The target is the fatty acid kinase subunit A-like middle domain-containing protein from an unclassified Candidatus Omnitrophota bacterium.

Target sequence: MITKYALEFILHSKDSSPEIIKNSLAEFGNGLVVSLDSTQKENCNYRVSMITEDPTLVFDLCSQLGRIRSVKVQEAVV

Starting antibody Fv, VH and VL, each numbered straight along its chain: VH: QVQLVQSGAEMKKPGASVKVSCKASGYNFLYHPIHWVRQAPGQGLEWMGWIYALIDKANYAQKFQDWVTMTRDTSINTAYMELRLRSDDTAVYYCARLASSGSTDYRDDWGQGTLVTVSS VL: DIQMTQSPSFLSASVGDRVTITCRASQGIGNDLAWYQQKPGKAPKLLIYAASILHRGVPSRFGGSGSGTEFTLTISSLQPEDFATYYCQQHYSLLKTFGPGTKVEIK

Backbone model:
Amino acid sequence: MITKYALEFILHSKDSSPEIIKNSLAEFGNGLVVSLDSTQKENCNYRVSMITEDPTLVFDLCSQLGRIRSVKVQEAVV
Amino acid sequence: QVQLVQSGAEMKKPGASVKVSCKASGYNFLYHPIHWVRQAPGQGLEWMGWIYALIDKANYAQKFQDWVTMTRDTSINTAYMELRLRSDDTAVYYCARLASSGSTDYRDDWGQGTLVTVSS
Amino acid sequence: DIQMTQSPSFLSASVGDRVTITCRASQGIGNDLAWYQQKPGKAPKLLIYAASILHRGVPSRFGGSGSGTEFTLTISSLQPEDFATYYCQQHYSLLKTFGPGTKVEIK
Repeated sequence: MITKYALEFILHSKDSSPEIIKNSLAEFGNGLVVSLDSTQKENCNYRVSMITEDPTLVFDLCSQLGRIRSVKVQEAVV
Repeated sequence: QVQLVQSGAEMKKPGASVKVSCKASGYNFLYHPIHWVRQAPGQGLEWMGWIYALIDKANYAQKFQDWVTMTRDTSINTAYMELRLRSDDTAVYYCARLASSGSTDYRDDWGQGTLVTVSS
Repeated sequence: DIQMTQSPSFLSASVGDRVTITCRASQGIGNDLAWYQQKPGKAPKLLIYAASILHRGVPSRFGGSGSGTEFTLTISSLQPEDFATYYCQQHYSLLKTFGPGTKVEIK
């Protein structure tokens, strides 16, 4: 039985957009929501939430896009 | 226009390795997994695994975990599948982009297939 | 890995017949189910994804339904060009799985 995880985190990235982040993560889960959390002069904070089978894979990918903060992970009940 | 172009047919003996290439064009190779699917003569489709080029990360079907290696070369937008061959590994090997649960842009791109024949 | 089964393994039908193929998953997969058509000597071609959505360019005689563990592909009026093998494929997991296939022959 495949276990899924509800994942929520802040991605701090210089040159990303909600579109780039969504396209990069689309293959790794569902319920993907990316919103601009705050704007700083040189960097943006994106709030990301999704259901995924493999949070580690998502974090590996997101570390290529920026810095990950405020991680929440819960096992999703089927 | 998306294309996946595979290397040519191979004839091998049991115990040898084969490395099949899949050159991608027409899309951003880094952000879309390449899947490998094989089909033995007269048999069904068998999913082998995928590689995600950006992070050089592969995931394999349990059956193939110990004897398939998937790699890529991002400088030439090429994915590779390497298999240590047994006598029952004769098949056409495809690379493909497949649908996923989170995708809003469903993909249907397949290479032309590479026949690997294993004979003694 | 999620196991997929199909029935029937083989069917023969006349032009104009309604054809129904079933696919079952070993666990719930929501609607994350695709259908592929494969003709001899060719790579598979996507017909339906997300259980019921026709891929671009696919004739309207093809339809899909189902959710959870049981899914169907329907061809409302079988045409001579529909002679092929049909595969379901779950895309719920990162580890994909194809069904064993259903071969359709025209009488």

The structures and binding changes described here are a computational model's predictions, not laboratory observations.

What happens when VL takes two larger aromatic side chains, tryptophan in place of Gln27 in CDR-L1 and phenylalanine in place of Leu94 in CDR-L3?

Result: The predicted effect is neutral, so the start remains the running best. VL Gln27 packs on target Met1 and Ile2 and hydrogen-bonds to the backbone of Ile2; Trp27 keeps only the Met1 packing. VL Phe94 holds Leu94's contacts with Phe28 and Glu53 and adds Asp54 and Leu57. The gain at one position may offset the loss at the other.

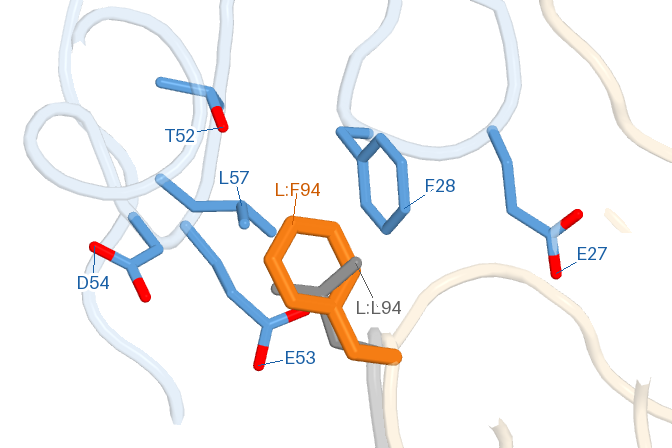
VL phenylalanine in place of Leu94, with the old side chain in gray, the new one in orange and target residues including Phe28, Glu53, Asp54 and Leu57 in blue. Dashes in these pictures mark polar contacts in a single prediction; the text goes by what most predictions agree on, which may be fewer bonds.

What if serine stands in place of VH Tyr52 in CDR-H2, and phenylalanine in place of VL Tyr92 in CDR-L3?

Result: The pair is predicted to be advantageous, and both replacements carry forward. VH Tyr52 packs on target Phe28 and Leu61 and hydrogen-bonds to the backbone of Ser24; Ser52 gives up nearly all of this. VL Phe92 keeps the packing on Ile2 and Lys4 and the backbone hydrogen bond to Lys4, so the tyrosine hydroxyl seems dispensable there. Elsewhere, VH Tyr31 gains packing on Ile20 and Asn23. The contacts don't settle which replacement helps.

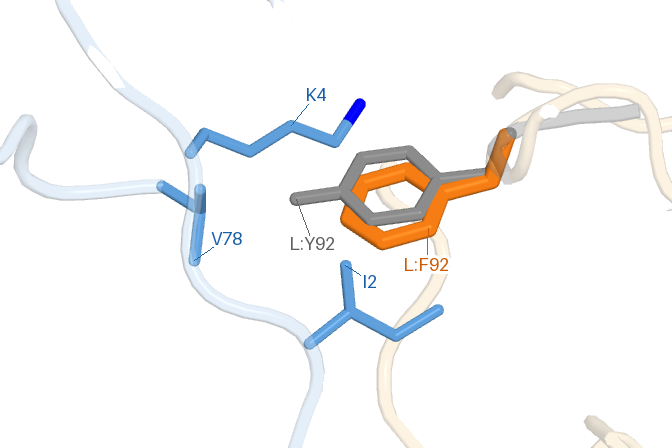
VL phenylalanine in place of Tyr92, shown with target Ile2, Lys4 and Val78.

Does arginine in place of VH Lys57, in CDR-H2, change anything?

Result: This replacement is predicted to be tolerated, with no real change, and the running best keeps its lysine. Both side chains form a salt bridge with target Asp60, and Arg57 also packs on Leu57. The likely reason for the even result is that the positive charge is preserved; the added packing brings no predicted benefit.

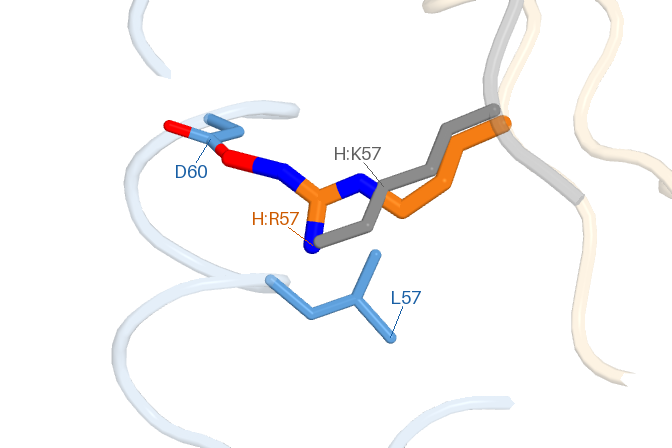
VH arginine in place of Lys57, shown with target Leu57 and Asp60.

VH Gly102 lies in CDR-H3, near target Asn30 but with hardly any contact. What does glutamate in its place do?

Result: The predicted effect is positive, and Glu102 joins the running best. Its side chain packs on target Ala26, Asn30 and Leu32 and hydrogen-bonds to the backbone of Gly31 and Leu32. Nearby, VH Ser100 gains a hydrogen bond to the backbone of Ala26. As this is a single replacement, the improvement belongs to it, probably because a polar side chain now reaches a stretch of backbone that glycine could not.

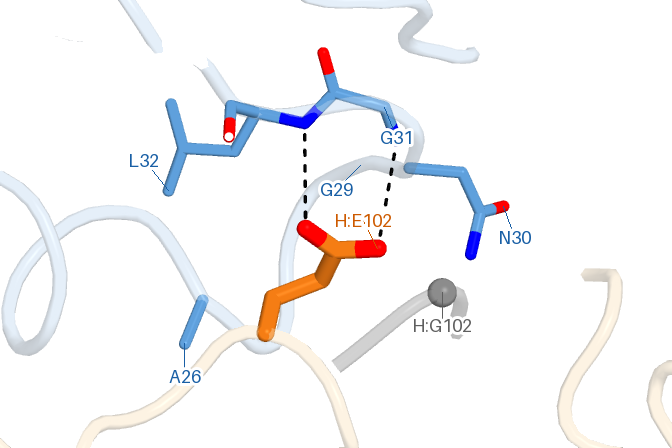
VH glutamate in place of Gly102, with the old binder laid onto the new pose and target Ala26, Gly29, Asn30, Gly31 and Leu32 drawn.

The running best now holds VH Ser52 and Glu102 and VL Phe92. How does it take phenylalanine in place of VH Leu54 in CDR-H2, with asparagine in place of VL Asp32 in CDR-L1?

Result: This mutant is predicted to be strongly damaging, and neither replacement is kept. VH Phe54 still packs on target Leu61, Gln64 and Leu65, as Leu54 does, and VL Asn32 even gains a hydrogen bond to Asn30. VH Pro33 loses Phe28, and VL Phe92 loses Ile2. These modest losses don't account for so large a drop, and the pair leaves the blame unassigned.

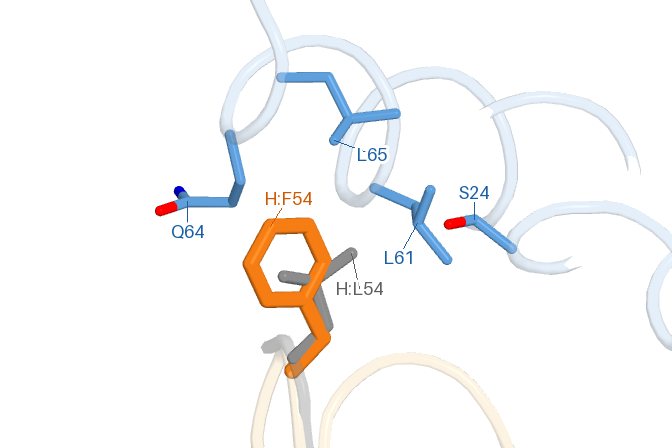
VH phenylalanine in place of Leu54, shown with target Ser24, Leu61, Gln64 and Leu65.

What does arginine in place of VH Lys57 do in this newer background, together with alanine in place of VH Ser103 in CDR-H3?

Result: The two are predicted to be tolerated, leaving the running best as it is. Lys57 now makes only slight contact with target Leu57 and Asp60, whereas Arg57 packs on Leu57 and forms salt bridges with Asp54 and Asp60. Residue 103 sits loosely near Asn23 and Ala26 either way. The extra charge pairing earns nothing in the prediction.

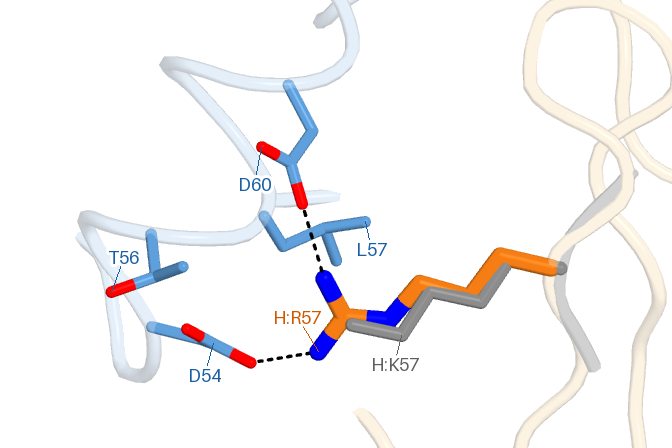
VH arginine in place of Lys57, shown with target Asp54, Thr56, Leu57 and Asp60.

Can phenylalanine stand in place of VH His32 in CDR-H1, again with alanine in place of VH Ser103?

Result: No meaningful change is predicted, and the running best stands. His32 and Phe32 both pack on target Asn23, and residue 103 again makes only loose contact. VH Thr104 loses its packing on Lys22, without visible cost. An aromatic ring at position 32 may be what matters for this contact, since both residues supply one.

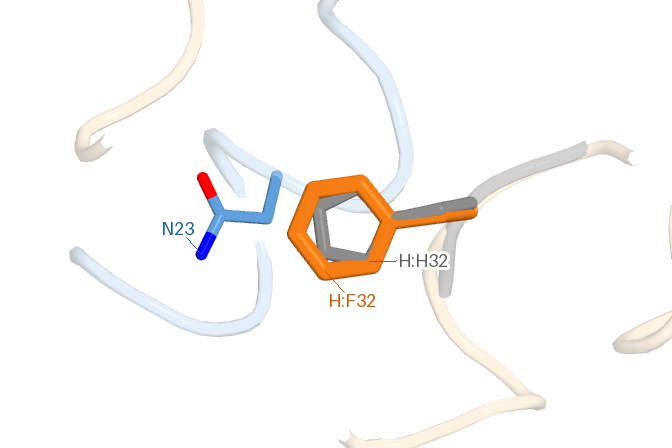
VH phenylalanine in place of His32, shown with target Asn23.

What follows from alanine in place of VH Pro33 in CDR-H1, combined with arginine in place of VL Lys96 in CDR-L3?

Result: The predicted effect is again neutral, and neither replacement is adopted. Pro33 packs on target Glu27 and Phe28; the smaller Ala33 loses that packing but makes a backbone hydrogen bond to Glu27. VL Lys96 hardly meets Glu27, while Arg96 hydrogen-bonds to its backbone. The new polar contacts may make up for the lost packing.

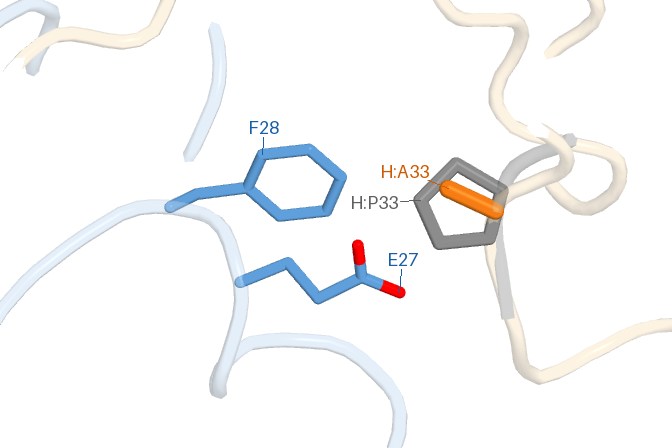
VH alanine in place of Pro33, shown with target Glu27 and Phe28.

And if arginine takes the place of both lysines, VH Lys57 and VL Lys96?

Result: This mutant is predicted to be on a par with the running best, which is unchanged. VH Arg57 packs on target Leu57 and forms a salt bridge with Asp60; VL Arg96 forms a salt bridge with Glu27 and hydrogen-bonds to its backbone. Against that, VH Glu102 loses its packing on Leu32. Swapping one positive side chain for another adds contacts but no predicted gain.

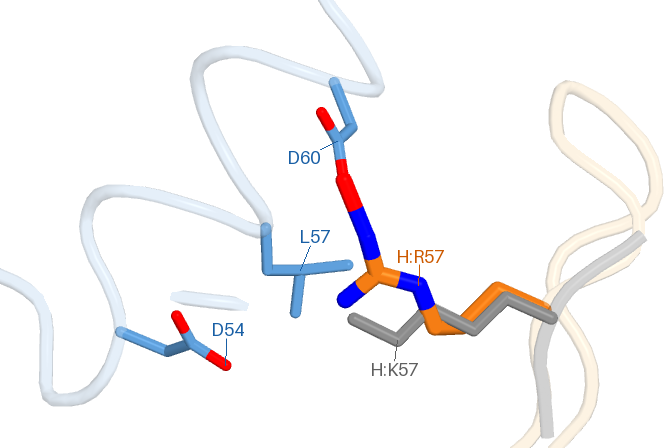
VH arginine in place of Lys57, shown with target Asp54, Leu57 and Asp60.

Two CDR-H3 positions change next: aspartate in place of VH Ser100 and proline in place of VH Glu102. How does the loop cope?

Result: The predicted effect is negative, and both replacements are dropped. Ser100 loses its packing on target Ala26 and its hydrogen bond to that residue's backbone, and Asp100 sits close to Glu27, where like charges probably repel. Pro102 has no steady contact, so Glu102's hydrogen bonds to the backbone of Gly31 and Leu32 disappear. Either change could contribute.

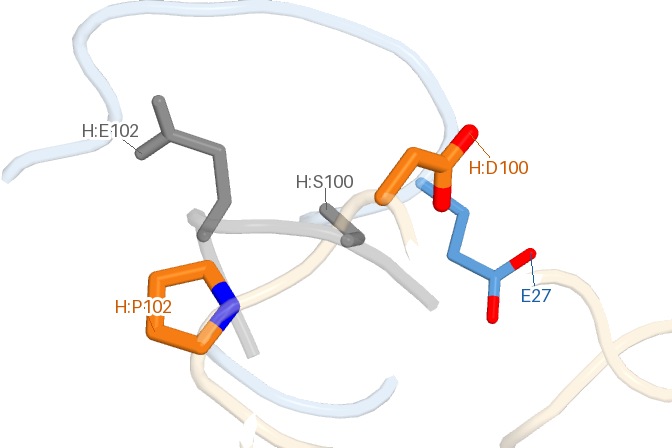
VH proline in place of Glu102 and aspartate in place of Ser100, with the old binder laid onto the new pose and target Glu27 drawn.

What if phenylalanine in place of VH Leu54 is paired with proline in place of VH Ser100?

Result: The mutant is predicted to be severely damaging, and the running best is retained. Phe54 keeps target Leu61 but loses Gln64 and Leu65. Pro100 packs on Ala26 and Glu27, yet has no side-chain hydrogen bond to the backbone of Ala26. VH His35 also loses its hydrogen bond to Glu27. The larger ring may fit poorly at position 54, though it has not been tried alone.

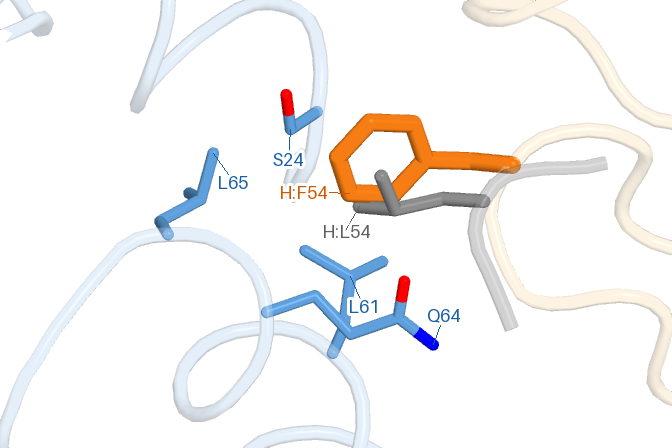
VH phenylalanine in place of Leu54, shown with target Ser24, Leu61, Gln64 and Leu65.

Can greasy side chains do the work, with leucine in place of VH Glu102 and valine in place of VL Phe92?

Result: A large negative effect is predicted, and neither replacement carries forward. VH Leu102 packs on target Ala26, Asn30 and Leu32, as Glu102 does, and also on Gly29 and Gly31, but it cannot form the hydrogen bonds to the backbone of Gly31 and Leu32. VL Val92, smaller and not aromatic, loses the packing on Ile2, Lys4 and Val78. Both losses are plausible causes.

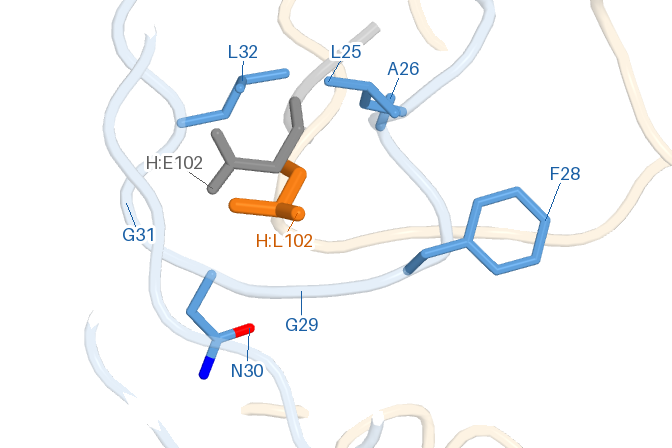
VH leucine in place of Glu102, shown with target residues from Leu25 to Leu32.

VH His35, in CDR-H1, hydrogen-bonds to target Glu27. What does phenylalanine in its place do?

Result: It is predicted to be highly damaging, and His35 stays. Phe35 has no steady contact with the target, and VH Ser100 and Thr104 lose packing too. Only one residue changes here, so the drop belongs to it. The likely reason is that phenylalanine keeps a ring but cannot replace the hydrogen bond to Glu27.

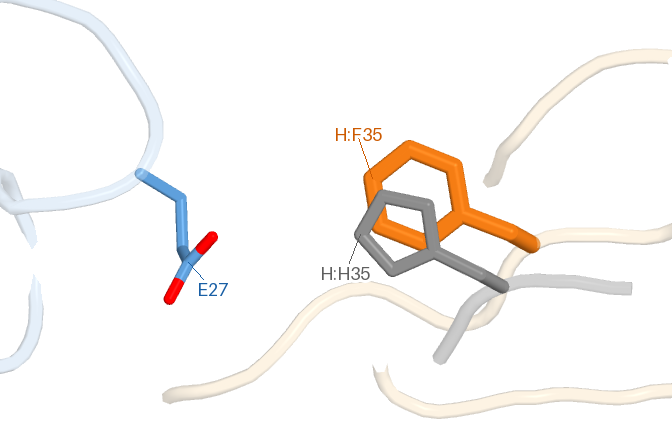
VH phenylalanine in place of His35, shown with target Glu27.

How do two bulky aromatics fare, tyrosine in place of VH Ile55 in CDR-H2 and tryptophan in place of VH Ser100 in CDR-H3?

Result: The predicted effect is strongly negative, so both are left out. Tyr55 still packs on target Leu61 and Gln64 but loses Asp60. Trp100 finds no steady contact, and Ser100's hydrogen bond to the backbone of Ala26 is gone. Tryptophan may be too large for that spot, but the pair doesn't isolate it.

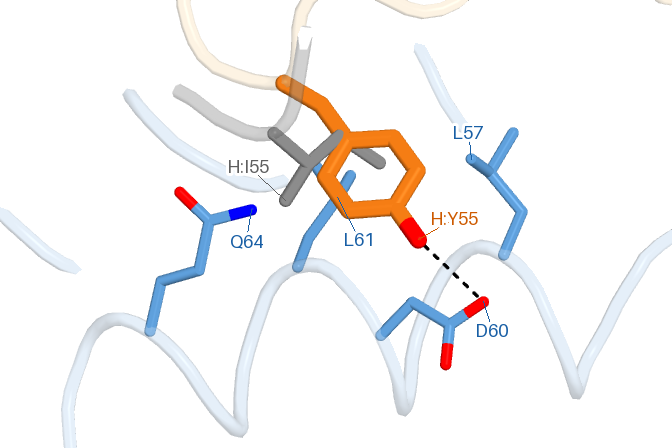
VH tyrosine in place of Ile55, shown with target Leu57, Asp60, Leu61 and Gln64.

In VL, what comes of glutamine in place of Asp32 and aspartate in place of Ser93, in CDR-L1 and CDR-L3?

Result: The pair is predicted to be damaging, and the running best is unaltered. Gln32 gains packing and a hydrogen bond with target Asn30. Ser93 hydrogen-bonds to Glu53; Asp93 instead sits near it with a like charge, while forming a salt bridge with Lys4. Repulsion from Glu53 may outweigh the gains.

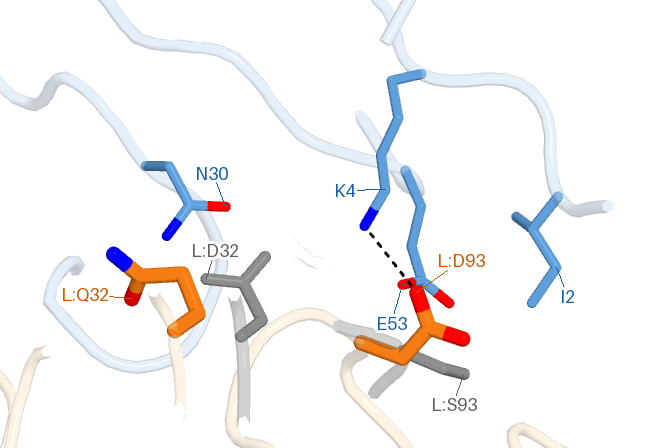
VL aspartate in place of Ser93 and glutamine in place of Asp32, shown with target Ile2, Lys4, Asn30 and Glu53.

What if VH Lys57 gives way to leucine, with lysine in place of VH Leu98 in CDR-H3?

Result: This mutant is predicted to be greatly damaging, and it is set aside. Leu57 packs on target Leu57 but has no charge to offer Asp60. Residue 98 is only loosely near Glu27 before and after. VH Pro33 loses Phe28, and VH Trp50 trades Leu57 for Glu27. Losing the positive charge at position 57 may matter, but the contacts don't separate the two replacements.

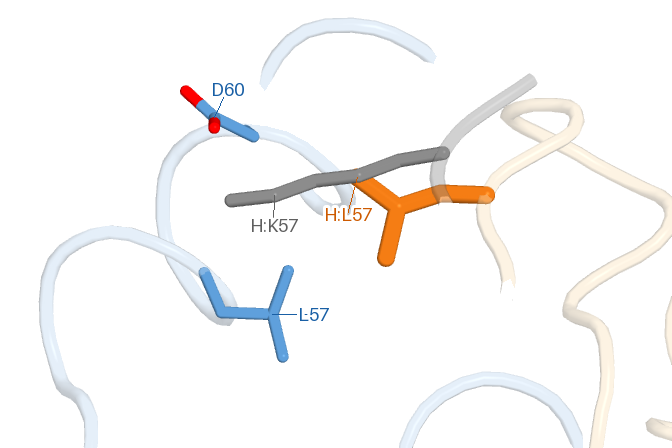
VH leucine in place of Lys57, shown with target Leu57 and Asp60.

The overall best is therefore the mutant with VH Ser52, VH Glu102 and VL Phe92, predicted to be far better than the start: VH: QVQLVQSGAEMKKPGASVKVSCKASGYNFLYHPIHWVRQAPGQGLEWMGWISALIDKANYAQKFQDWVTMTRDTSINTAYMELRLRSDDTAVYYCARLASSESTDYRDDWGQGTLVTVSS VL: DIQMTQSPSFLSASVGDRVTITCRASQGIGNDLAWYQQKPGKAPKLLIYAASILHRGVPSRFGGSGSGTEFTLTISSLQPEDFATYYCQQHFSLLKTFGPGTKVEIK

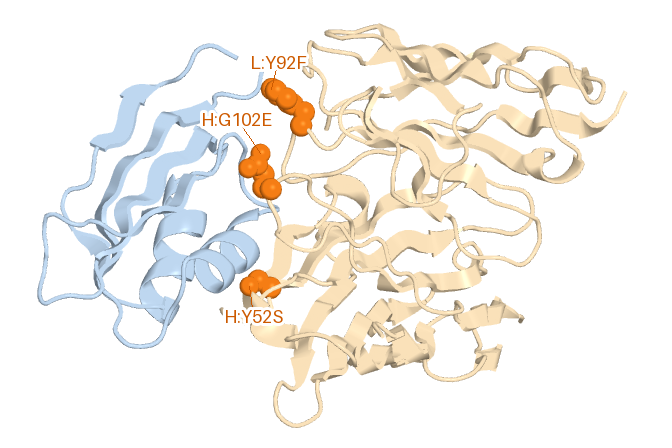
The whole final complex, with the target in pale blue, the binder in pale orange and the side chains that differ from the start as orange spheres.

What does this target want from a binder? The predictions favor a polar side chain at VH 102 that can hydrogen-bond to the backbone of target Gly31 and Leu32: glutamate improves on glycine by itself, while proline and leucine appear only in losing pairs. They also favor histidine at VH 35, facing Glu27, where phenylalanine alone is costly. At VL 92, phenylalanine belongs to a winning pair and valine to a losing one, which suggests an aromatic ring against Ile2, Lys4 and Val78.

Other lessons are less certain. Leucine at VH 54, over Leu61, Gln64 and Leu65, looks better than phenylalanine, and small, polar serine at VH 100 looks better than aspartate, proline or tryptophan, but all of these were tried in pairs. VH 57 accepts lysine or arginine near Asp60, whereas leucine appears only in a losing pair. Added acids deserve caution beside Glu27 and Glu53. Finally, more contacts do not guarantee a better prediction: arginine at VH 57 repeatedly adds them without benefit.